# An antibody Fv against a DUF86 protein

The target is a DUF86 domain-containing protein from Alphaproteobacteria, and the sequence used may represent a single domain of it.

Target: MPSERAREWLEDISRNIRLIKDFIEGLDQAGFAADAKTRYAVLHALLTISEASRRLPDNIKGRHPDIPWRDMADAGNIYRHEYHSLSVPIVWKTASESLGPIKKVVEMELANS

Its site is mainly helical, comprising Lys21, Gln29, Asp71 and a stretch from Pro89 to Lys104, with loops contributing Gly26, Leu27, Asp28 and Leu86.

Starting Fv: VH: EVQLQQSGAELVKPGASVKLSCTASGFTITDDVIHWVKQRPEQGLEWIGRIDADTGNTKYDPKFQGKATITADTSSNTAYLQLSSLTSEDTAVYYCARAPNWPYWGQGTTLTVSS VL: DIVLTQSQKFMSTSVGDRVSVTCKASQNILNLFAWYQQKPGQSPKALIYSANRRHSGVPDRFTGSGSGTDFTLTISNVQSEDLAEYFCQQSYNDVLTFGGGTKLEIK

Predicted complex (target, then binder):
Amino acid sequence: MPSERAREWLEDISRNIRLIKDFIEGLDQAGFAADAKTRYAVLHALLTISEASRRLPDNIKGRHPDIPWRDMADAGNIYRHEYHSLSVPIVWKTASESLGPIKKVVEMELANS
Amino acid sequence: EVQLQQSGAELVKPGASVKLSCTASGFTITDDVIHWVKQRPEQGLEWIGRIDADTGNTKYDPKFQGKATITADTSSNTAYLQLSSLTSEDTAVYYCARAPNWPYWGQGTTLTVSS
Amino acid sequence: DIVLTQSQKFMSTSVGDRVSVTCKASQNILNLFAWYQQKPGQSPKALIYSANRRHSGVPDRFTGSGSGTDFTLTISNVQSEDLAEYFCQQSYNDVLTFGGGTKLEIK
């Protein structure tokens, strides 16, 4: 069973993945690039996911070695410094295609609590 | 184990339509994005498009706009590629692949368009 | 469209050698770049994503390098099972493209 703190971080990840999906619904990359409000919202949600993934206990992360936990935690520095930048394609690919495996793992861990 | 199982080989006449399937096991297709790729002998790999099975959102290479239609049925955990107005240029092997980073590909479906 | 050019369509090497497969993009694509291996009669297999990250289960002898426009897949200590065609791919924009492929033969 995850601790109360670990459950909180898992819920943050799950909630923010759902928010990102809602934010980008109906967009393609060009539409995302043109929508500064949505880009800021997505970046903030990705920052929250990154911070929560850094805080997750090692025993939870150890159960899911196929998830690149270190890359997720390290990506927060990029998101903090890049929200003015031309790295829109990277943010778009993360938001639109890369969150599914993490969502599955987080939902699995929450269901087992 | 994660797998993408594609439908069997097809032999069809020019002008017809065909619907190829890609069934996921070991994951639910609403968790991921499914891509479709065409491979002709000597032509290499061509990206056709992709679908977010949860929302139905699609994107296509302009070369396949009007030729290809990608759909998904979440109840059967299956993505589909429909190809219309078939010509000999559509003779190819068609693959589905799972994002992100495409660690899982289907085994391919051979389509032959022959008069 | 973003064009990926693999200037070598065919390369020949020997077991134990080091070989490099190159791919050049028509514009800066950052690190939104991948390498795939396709052995005869098989589906493509993902080797490298994000230009230099190995997929799980890919041997250490496969190394991706480069960014921007010039990318290289290096295979050190080539093994007989490395006989395959190698394709590059970009995912910088919504319309993905592949390189034309490089067939590697082991003599």
């Amino acid at each position: 069973m995850p601790s109360e703190r670990a459950r909180e971080w898992l819920e943050d990840i799950s909630r923010n993945i759902r928010l990102i999906k809602d934010f980008i619904e109906g967009l393609d990359q060009a539409g995302f690039a043109a929508d500064a409000k949505t880009r800021y919202a997505v970046l903030h949600a990705l920052l929250t996911i990154s911070e929560a993934s850094r805080r997750l206990p090692d025993n939870i992360k150890g159960r899911h070695p196929d998830i690149p936990w270190r890359d997720m935690a390290d990506a927060g520095n990029i998101y903090r410094h890049e929200y003015h930048s031309l790295s829109v394609p990277i943010v778009w690919k993360t938001a639109s295609e890369s969150l599914g495996p993490i969502k599955k793992v987080v939902e699995m861990e929450l269901a087992n609590s | 184990e994660v797998q993408l199982q594609q439908s069997g080989a097809e032999l069809v006449k020019p002008g017809a339509s065909v619907k190829l399937s890609c069934t996921a096991s070991g994951f639910t297709i609403t968790d991921d994005v499914i891509h479709w790729v065409k491979q002709r002998p000597e032509q290499g790999l061509e990206w056709i498009g992709r679908i977010d099975a949860d929302t139905g959102n699609t994107k296509y290479d302009p070369k396949f706009q009007g030729k290809a239609t990608i759909t998904a049925d979440t109840s059967s955990n299956t993505a589909y590629l429909q190809l219309s107005s078939l010509t000999s240029e559509d003779t190819a092997v068609y693959y589905c692949a799972r994002a992100p980073n495409w660690p899982y590909w289907g085994q391919g479906t051979t389509l032959t368009v022959s008069s | 469209d973003i064009v990926l050019t693999q200037s070598q369509k065919f390369m020949s090497t020997s077991v134990g050698d080091r070989v490099s497969v190159t791919c050049k993009a028509s514009q800066n694509i950052l690190n939104l770049f991948a390498w795939y291996q396709q052995k005869p009669g098989q589906s493509p297999k993902a080797l490298i994503y994000s230009a230099n990250r190995r997929h799980s289960g890919v041997p250490d002898r496969f190394t991706g390098s480069g960014s921007g426009t010039d990318f290289t897949l290096t295979i050190s200590n080539v093994q007989s099972e490395d006989l395959a065609e190698y394709f590059c791919q970009q995912s910088y924009n919504d319309v993905l493209t592949f390189g034309g492929g490089t067939k590697l033969e082991i003599k």

Numbering is sequential along each chain and follows no antibody scheme. Binder residues are marked VH or VL, and unmarked residues belong to the target. Nothing here is measured: all structures and binding effects are computed predictions. Each design is made from, and compared with, the best sequence so far, called the parent sequence.

## CDR-H1, CDR-H2 and the VL edge

The first design is VH D31L + R50Y. VH Asp31 in CDR-H1 forms a salt bridge with Lys103 while lying near the like-charged Glu107, and VH Arg50 in CDR-H2 only grazes Trp92 and Glu97. For predicted binding to the target, the pair is very harmful. The variant cannot be placed reliably, so its new contacts are unknown. Leucine cannot pair with Lys103, which may matter, but the two edits are not separated. The starting sequence remains the parent.

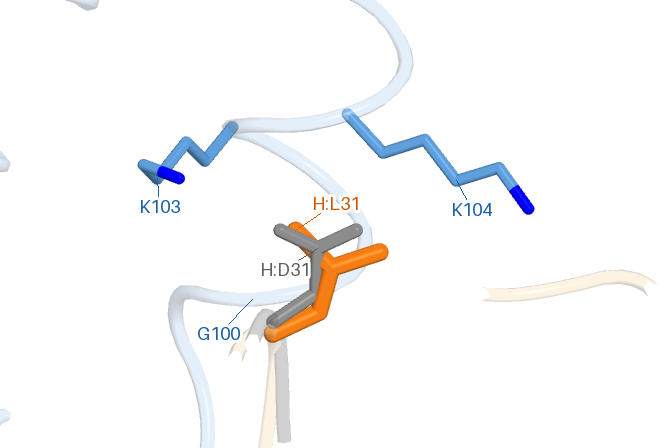
VH D31L overlaid on the parent pose near Gly100, Lys103 and Lys104, with the old side chain gray, the new one orange and target residues blue. Each close-up shows one of several predicted models, with close polar atoms joined by dashes; a bond that most other predictions lack is treated as absent in the text.

In VL L30P + Y49N, the replaced residues are VL Leu30 in CDR-L1, which rests against Ile90, and the framework residue VL Tyr49, which brushes Asp71. After these edits, the predicted affinity for the target is far lower, and no dependable complex emerges. Proline could both shrink the hydrophobic contact and distort the loop, although the framework edit may share the blame.

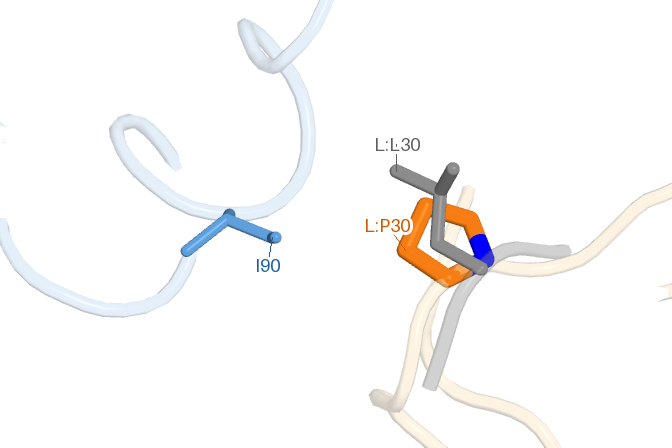
VL L30P overlaid on the parent pose beside Ile90.

VH D32Y replaces a CDR-H1 aspartate that lies at the very edge of contact with Gly100 and Pro101. With this edit, predicted binding suffers severely. The model finds no convincing arrangement, and the faint original contacts do not explain why.

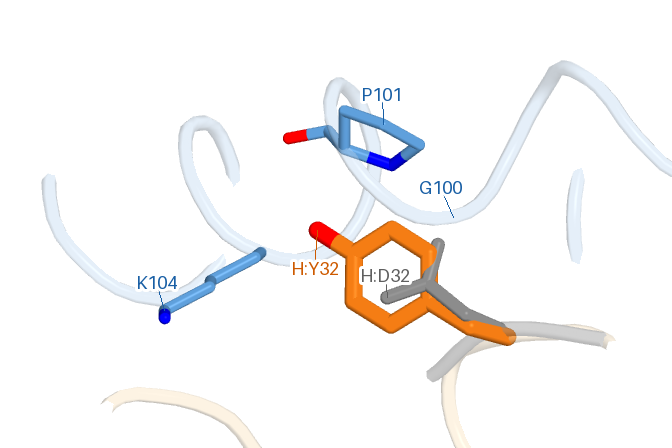
VH D32Y overlaid on the parent pose near Gly100, Pro101 and Lys104.

VH H35K alters the CDR-H1 histidine that hydrogen-bonds to Glu97. Under this edit, the computed affinity moves sharply downward, and the binder's position becomes uncertain. Although lysine complements glutamate in charge, its long, flexible chain probably cannot reproduce the geometry of the histidine ring.

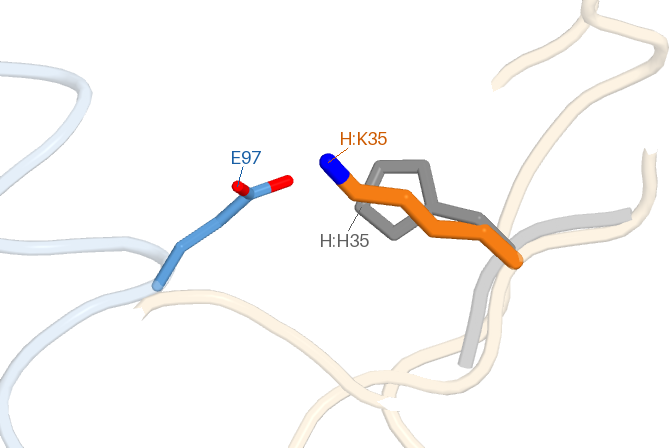
VH H35K overlaid on the parent pose beside Glu97.

## CDR-H3 and the VL loops

The next design combines VH P100H + VL D94F. VH Pro100 in CDR-H3 lies against Ser98 and Pro101. VL Asp94 in CDR-L3 sits near the like-charged Asp28, packs against Gln29, and hydrogen-bonds to Trp92 and the Gln29 backbone, while its own backbone also bonds to Gln29. For modelled binding, the combination is strongly detrimental and yields no trustworthy complex. Phenylalanine cannot make the side-chain hydrogen bonds, and histidine may fit poorly in place of a compact proline. Either could be responsible.

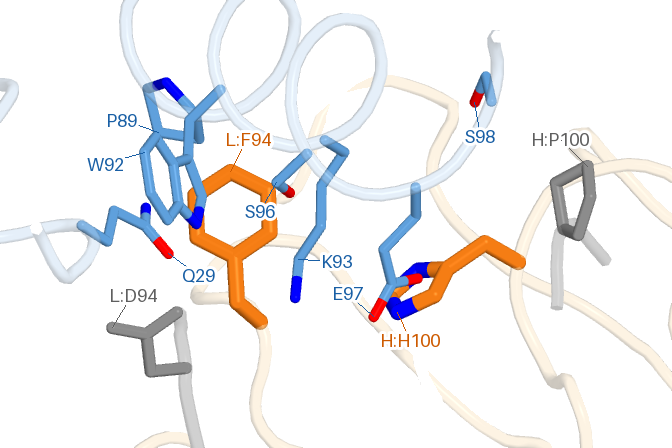
VL D94F + VH P100H overlaid on the parent pose, with Gln29, Trp92, Glu97 and Ser98 among the target residues drawn.

VL S91W changes a CDR-L3 serine that makes only glancing contact with Lys93. After this edit, the expected affinity is much lower, with no well-defined binding mode. A plausible inference is that the position lacks room for an indole ring.

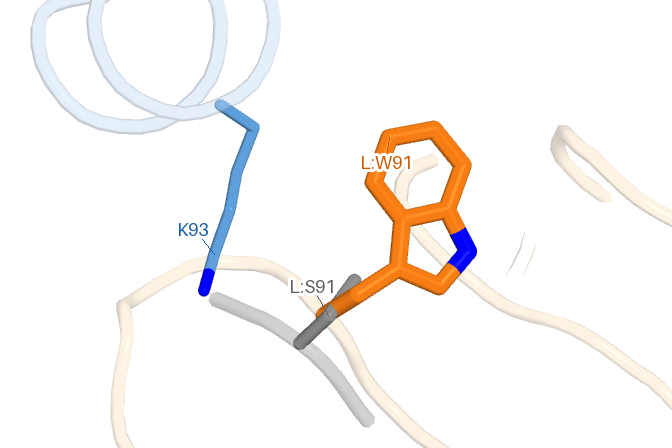
VL S91W overlaid on the parent pose beside Lys93.

VH P100T + VL R53Y replaces the proline that contacts Ser98 and Pro101, together with the CDR-L2 arginine that forms a salt bridge with Asp71. Predicted binding suffers badly, and the resulting geometry is too uncertain to read. Both replacements of VH Pro100 give up its backbone constraint, but each comes with a second edit. Here, loss of the charge pair with Asp71 could equally explain the result.

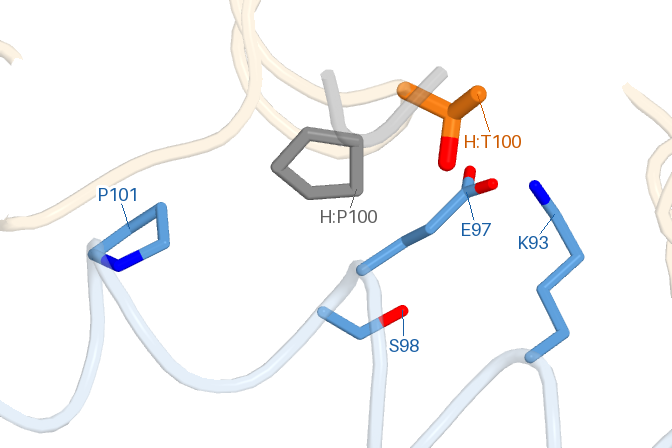
VH P100T shown with Lys93, Glu97, Ser98 and Pro101.

VL N31F alters a CDR-L1 asparagine that just reaches Ile90. Under this edit, the modelled affinity falls steeply, and the Fv has no reliable placement. An aromatic ring might seem to suit an isoleucine neighbour, and the known contacts leave the loss unexplained.

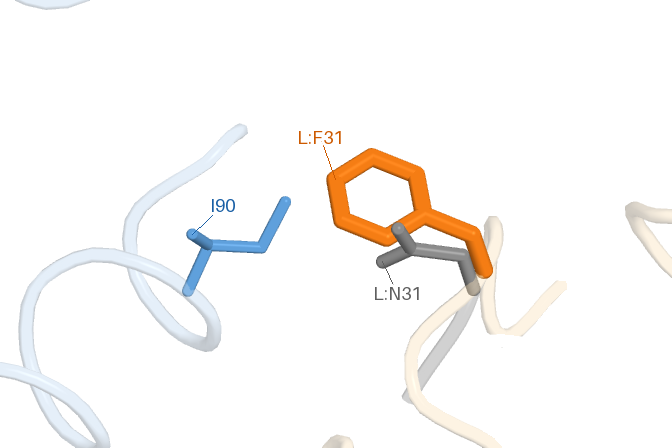
VL N31F overlaid on the parent pose beside Ile90.

## Contacts around Gln29, Trp92 and Glu97

VL D94N exchanges an acid for its amide at the residue that bonds to Gln29 and Trp92 and lies near Asp28. For predicted binding, the edit is very harmful, leaving no credible model of the complex. Asparagine preserves size and should relieve any repulsion from Asp28, so the result suggests that the carboxylate itself matters, perhaps as a strong hydrogen-bond acceptor.

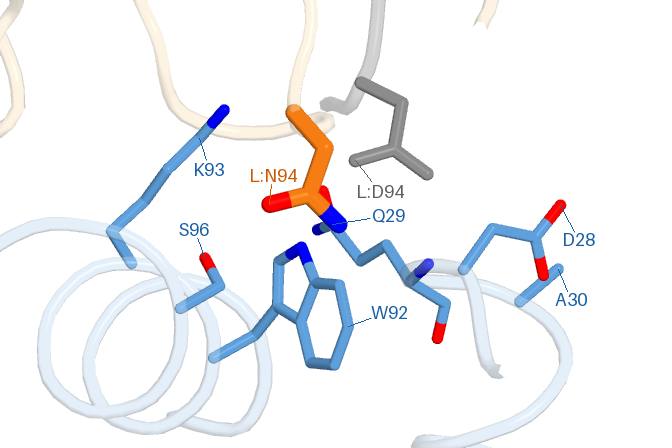
VL D94N overlaid on the parent pose near Asp28, Gln29, Trp92 and Lys93.

In VH V33I + VL Y49R, the CDR-H1 residue VH Val33 originally packs against Glu97, and VL Tyr49 lightly touches Asp71. After the two edits, the computed affinity is far lower, and the interface cannot be resolved with confidence. The extra carbon of isoleucine may crowd Glu97. Alternatively, the framework may need its tyrosine, since both designs that replace it fare poorly, though neither isolates it.

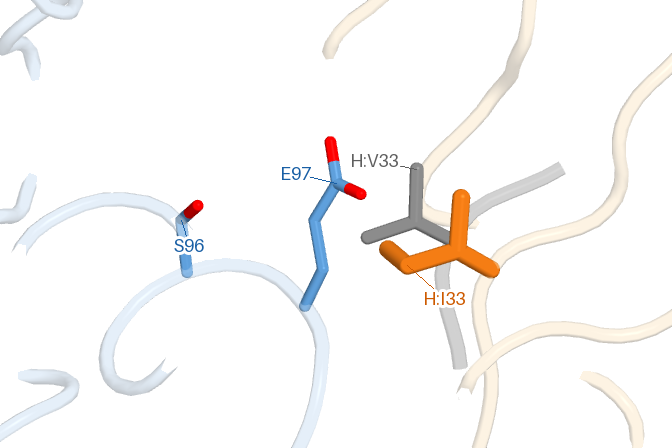
VH V33I shown with Ser96 and Glu97.

VL D94Y places an aromatic residue at the aspartate that engages Gln29 and Trp92. Expected binding suffers heavily, and no dependable pose is obtained. As with asparagine and phenylalanine, the likely problem is the missing carboxylate, here possibly compounded by bulk.

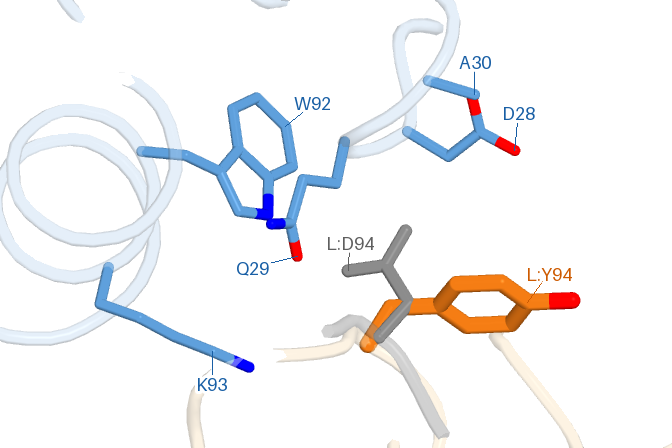
VL D94Y overlaid on the parent pose near Asp28, Gln29, Trp92 and Lys93.

VH F27L + N57V changes VH Phe27 in CDR-H1, which skims Lys104, and VH Asn57 in CDR-H2, which hydrogen-bonds to the Leu27 backbone. Under this pair, the predicted affinity moves far downward, and the binding mode is undetermined. Valine has no polar group to keep that bond, and the phenylalanine may support its own loop, so the cause is ambiguous. The parent sequence is still the starting one.

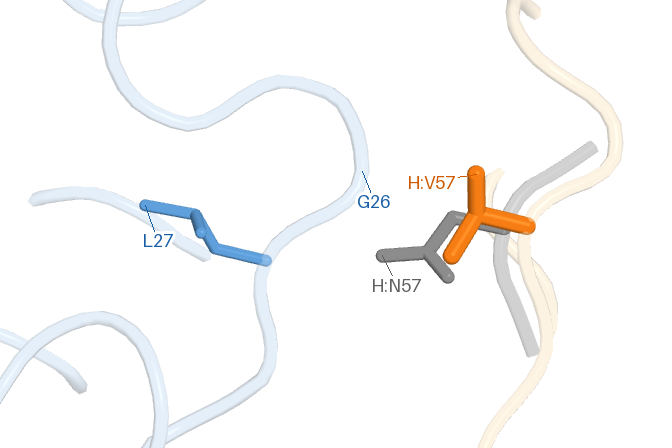
VH N57V overlaid on the parent pose beside Gly26 and Leu27.

## The helical face from Pro89 to Lys104

VL S91D + Y92N edits adjacent CDR-L3 residues. VL Ser91 grazes Lys93, while VL Tyr92 packs against Pro89 and bonds to Gln29 through its backbone. For predicted binding to the target, the pair is beneficial, and it is carried forward into the parent sequence.

VL Asn92 keeps both tyrosine contacts, so the ring appears dispensable for them. VL Asp91 lies near Glu97, a like-charge approach that is nominally unfavorable. Elsewhere, the backbones of VH Thr28 and VH Thr30 gain hydrogen bonds to Lys104, and VH Asp31 packs against Lys103. The gain may reflect a reseating of the Fv, or the attraction of a small acid toward Lys93 where tryptophan is poorly tolerated. Neither edit can be credited alone.

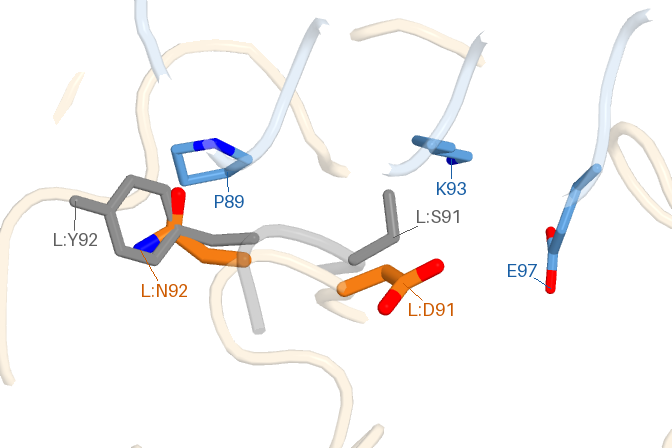
VL S91D + Y92N shown with Pro89, Lys93 and Glu97.

VH D32Y is now made in this new parent sequence, where VH Asp32 forms a salt bridge with Lys104. After the edit, the predicted affinity for the target is higher, and the design becomes the parent sequence.

VH Tyr32 packs against Pro101, a favorable pairing of aromatic and proline rings. The salt bridge to Lys104 is given up, as are the recently gained contacts of VH Thr28, VH Thr30 and VH Asp31. Meanwhile, VL Asp94 gains a salt bridge with Lys93, and VH Arg50 approaches the like charge of that lysine. VL Asp91 also pairs with Lys93 in this model. Because the same edit is strongly unfavorable in the starting sequence, its benefit depends on the altered CDR-L3, perhaps through the way that loop positions the Fv.

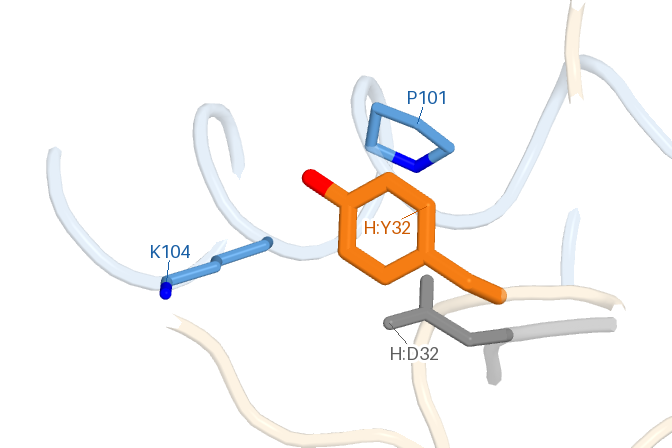
VH D32Y shown with Pro101 and Lys104.

VH R50F + VL D94S removes the arginine near Lys93, along with the aspartate that pairs with Lys93 and bonds to Gln29 and Trp92. With these edits, predicted binding suffers greatly, and the parent sequence is retained. VH Phe50 only brushes Glu97, and VL Ser94 hardly reaches Gln29. VH Asn57 also loses its bond to Leu27, and VH Pro100 its packing against Glu97. Any relief of repulsion is apparently outweighed. Loss of the carboxylate fits the other results at VL position 94, although the arginine edit may contribute.

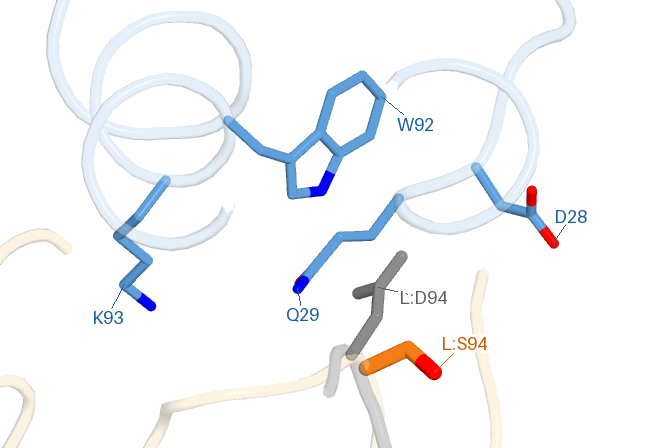
VL D94S shown with Asp28, Gln29, Trp92 and Lys93.

## The complex and the demands of the site

The best design carries VH D32Y + VL S91D + VL Y92N. It is predicted to bind far better than the starting Fv, and its interface is modelled with confidence.

Final Fv: VH: EVQLQQSGAELVKPGASVKLSCTASGFTITDYVIHWVKQRPEQGLEWIGRIDADTGNTKYDPKFQGKATITADTSSNTAYLQLSSLTSEDTAVYYCARAPNWPYWGQGTTLTVSS VL: DIVLTQSQKFMSTSVGDRVSVTCKASQNILNLFAWYQQKPGQSPKALIYSANRRHSGVPDRFTGSGSGTDFTLTISNVQSEDLAEYFCQQDNNDVLTFGGGTKLEIK

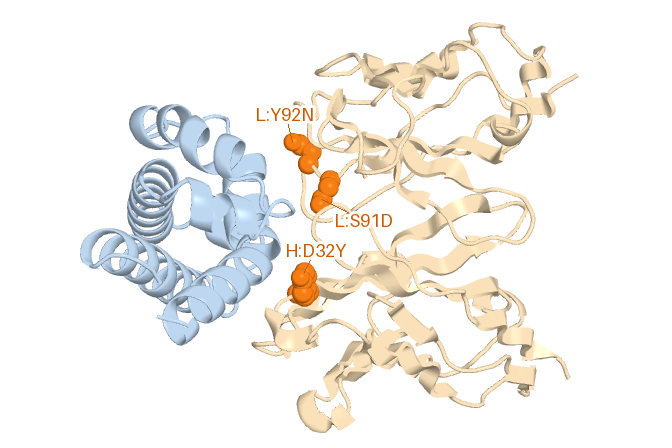
The whole final complex, with the target pale blue, the binder pale orange and side chains that differ from the start as orange spheres.

The predictions favor acidic CDR-L3 residues around Lys93. VL Asp94, which also engages Gln29 and Trp92, has the strongest support, while VL Asp91 is supported only together with VL Asn92. With that pair present, tyrosine at VH position 32 suits Pro101. Glu97 is best met by VH His35, with compact packing from VH Val33, VH Ala99 and VH Pro100.

Other contacts are retained without being tested individually. VL Leu30 and VL Leu32 cover the hydrophobic Pro89 and Ile90, and VH Asn57 bonds to the Leu27 backbone. Charges are complemented by VH Asp52 and VH Asp54 at Lys21, VH Lys59 at Asp28, and VL Arg53 at Asp71.

The predictions disfavor neutralizing VL Asp94, substituting lysine for VH His35, and placing large aromatic groups at VL positions 31 or 91. They also caution against judging an edit from local chemistry alone, since a nearby like charge can be tolerated and the same substitution can have opposite computed effects in different parent sequences.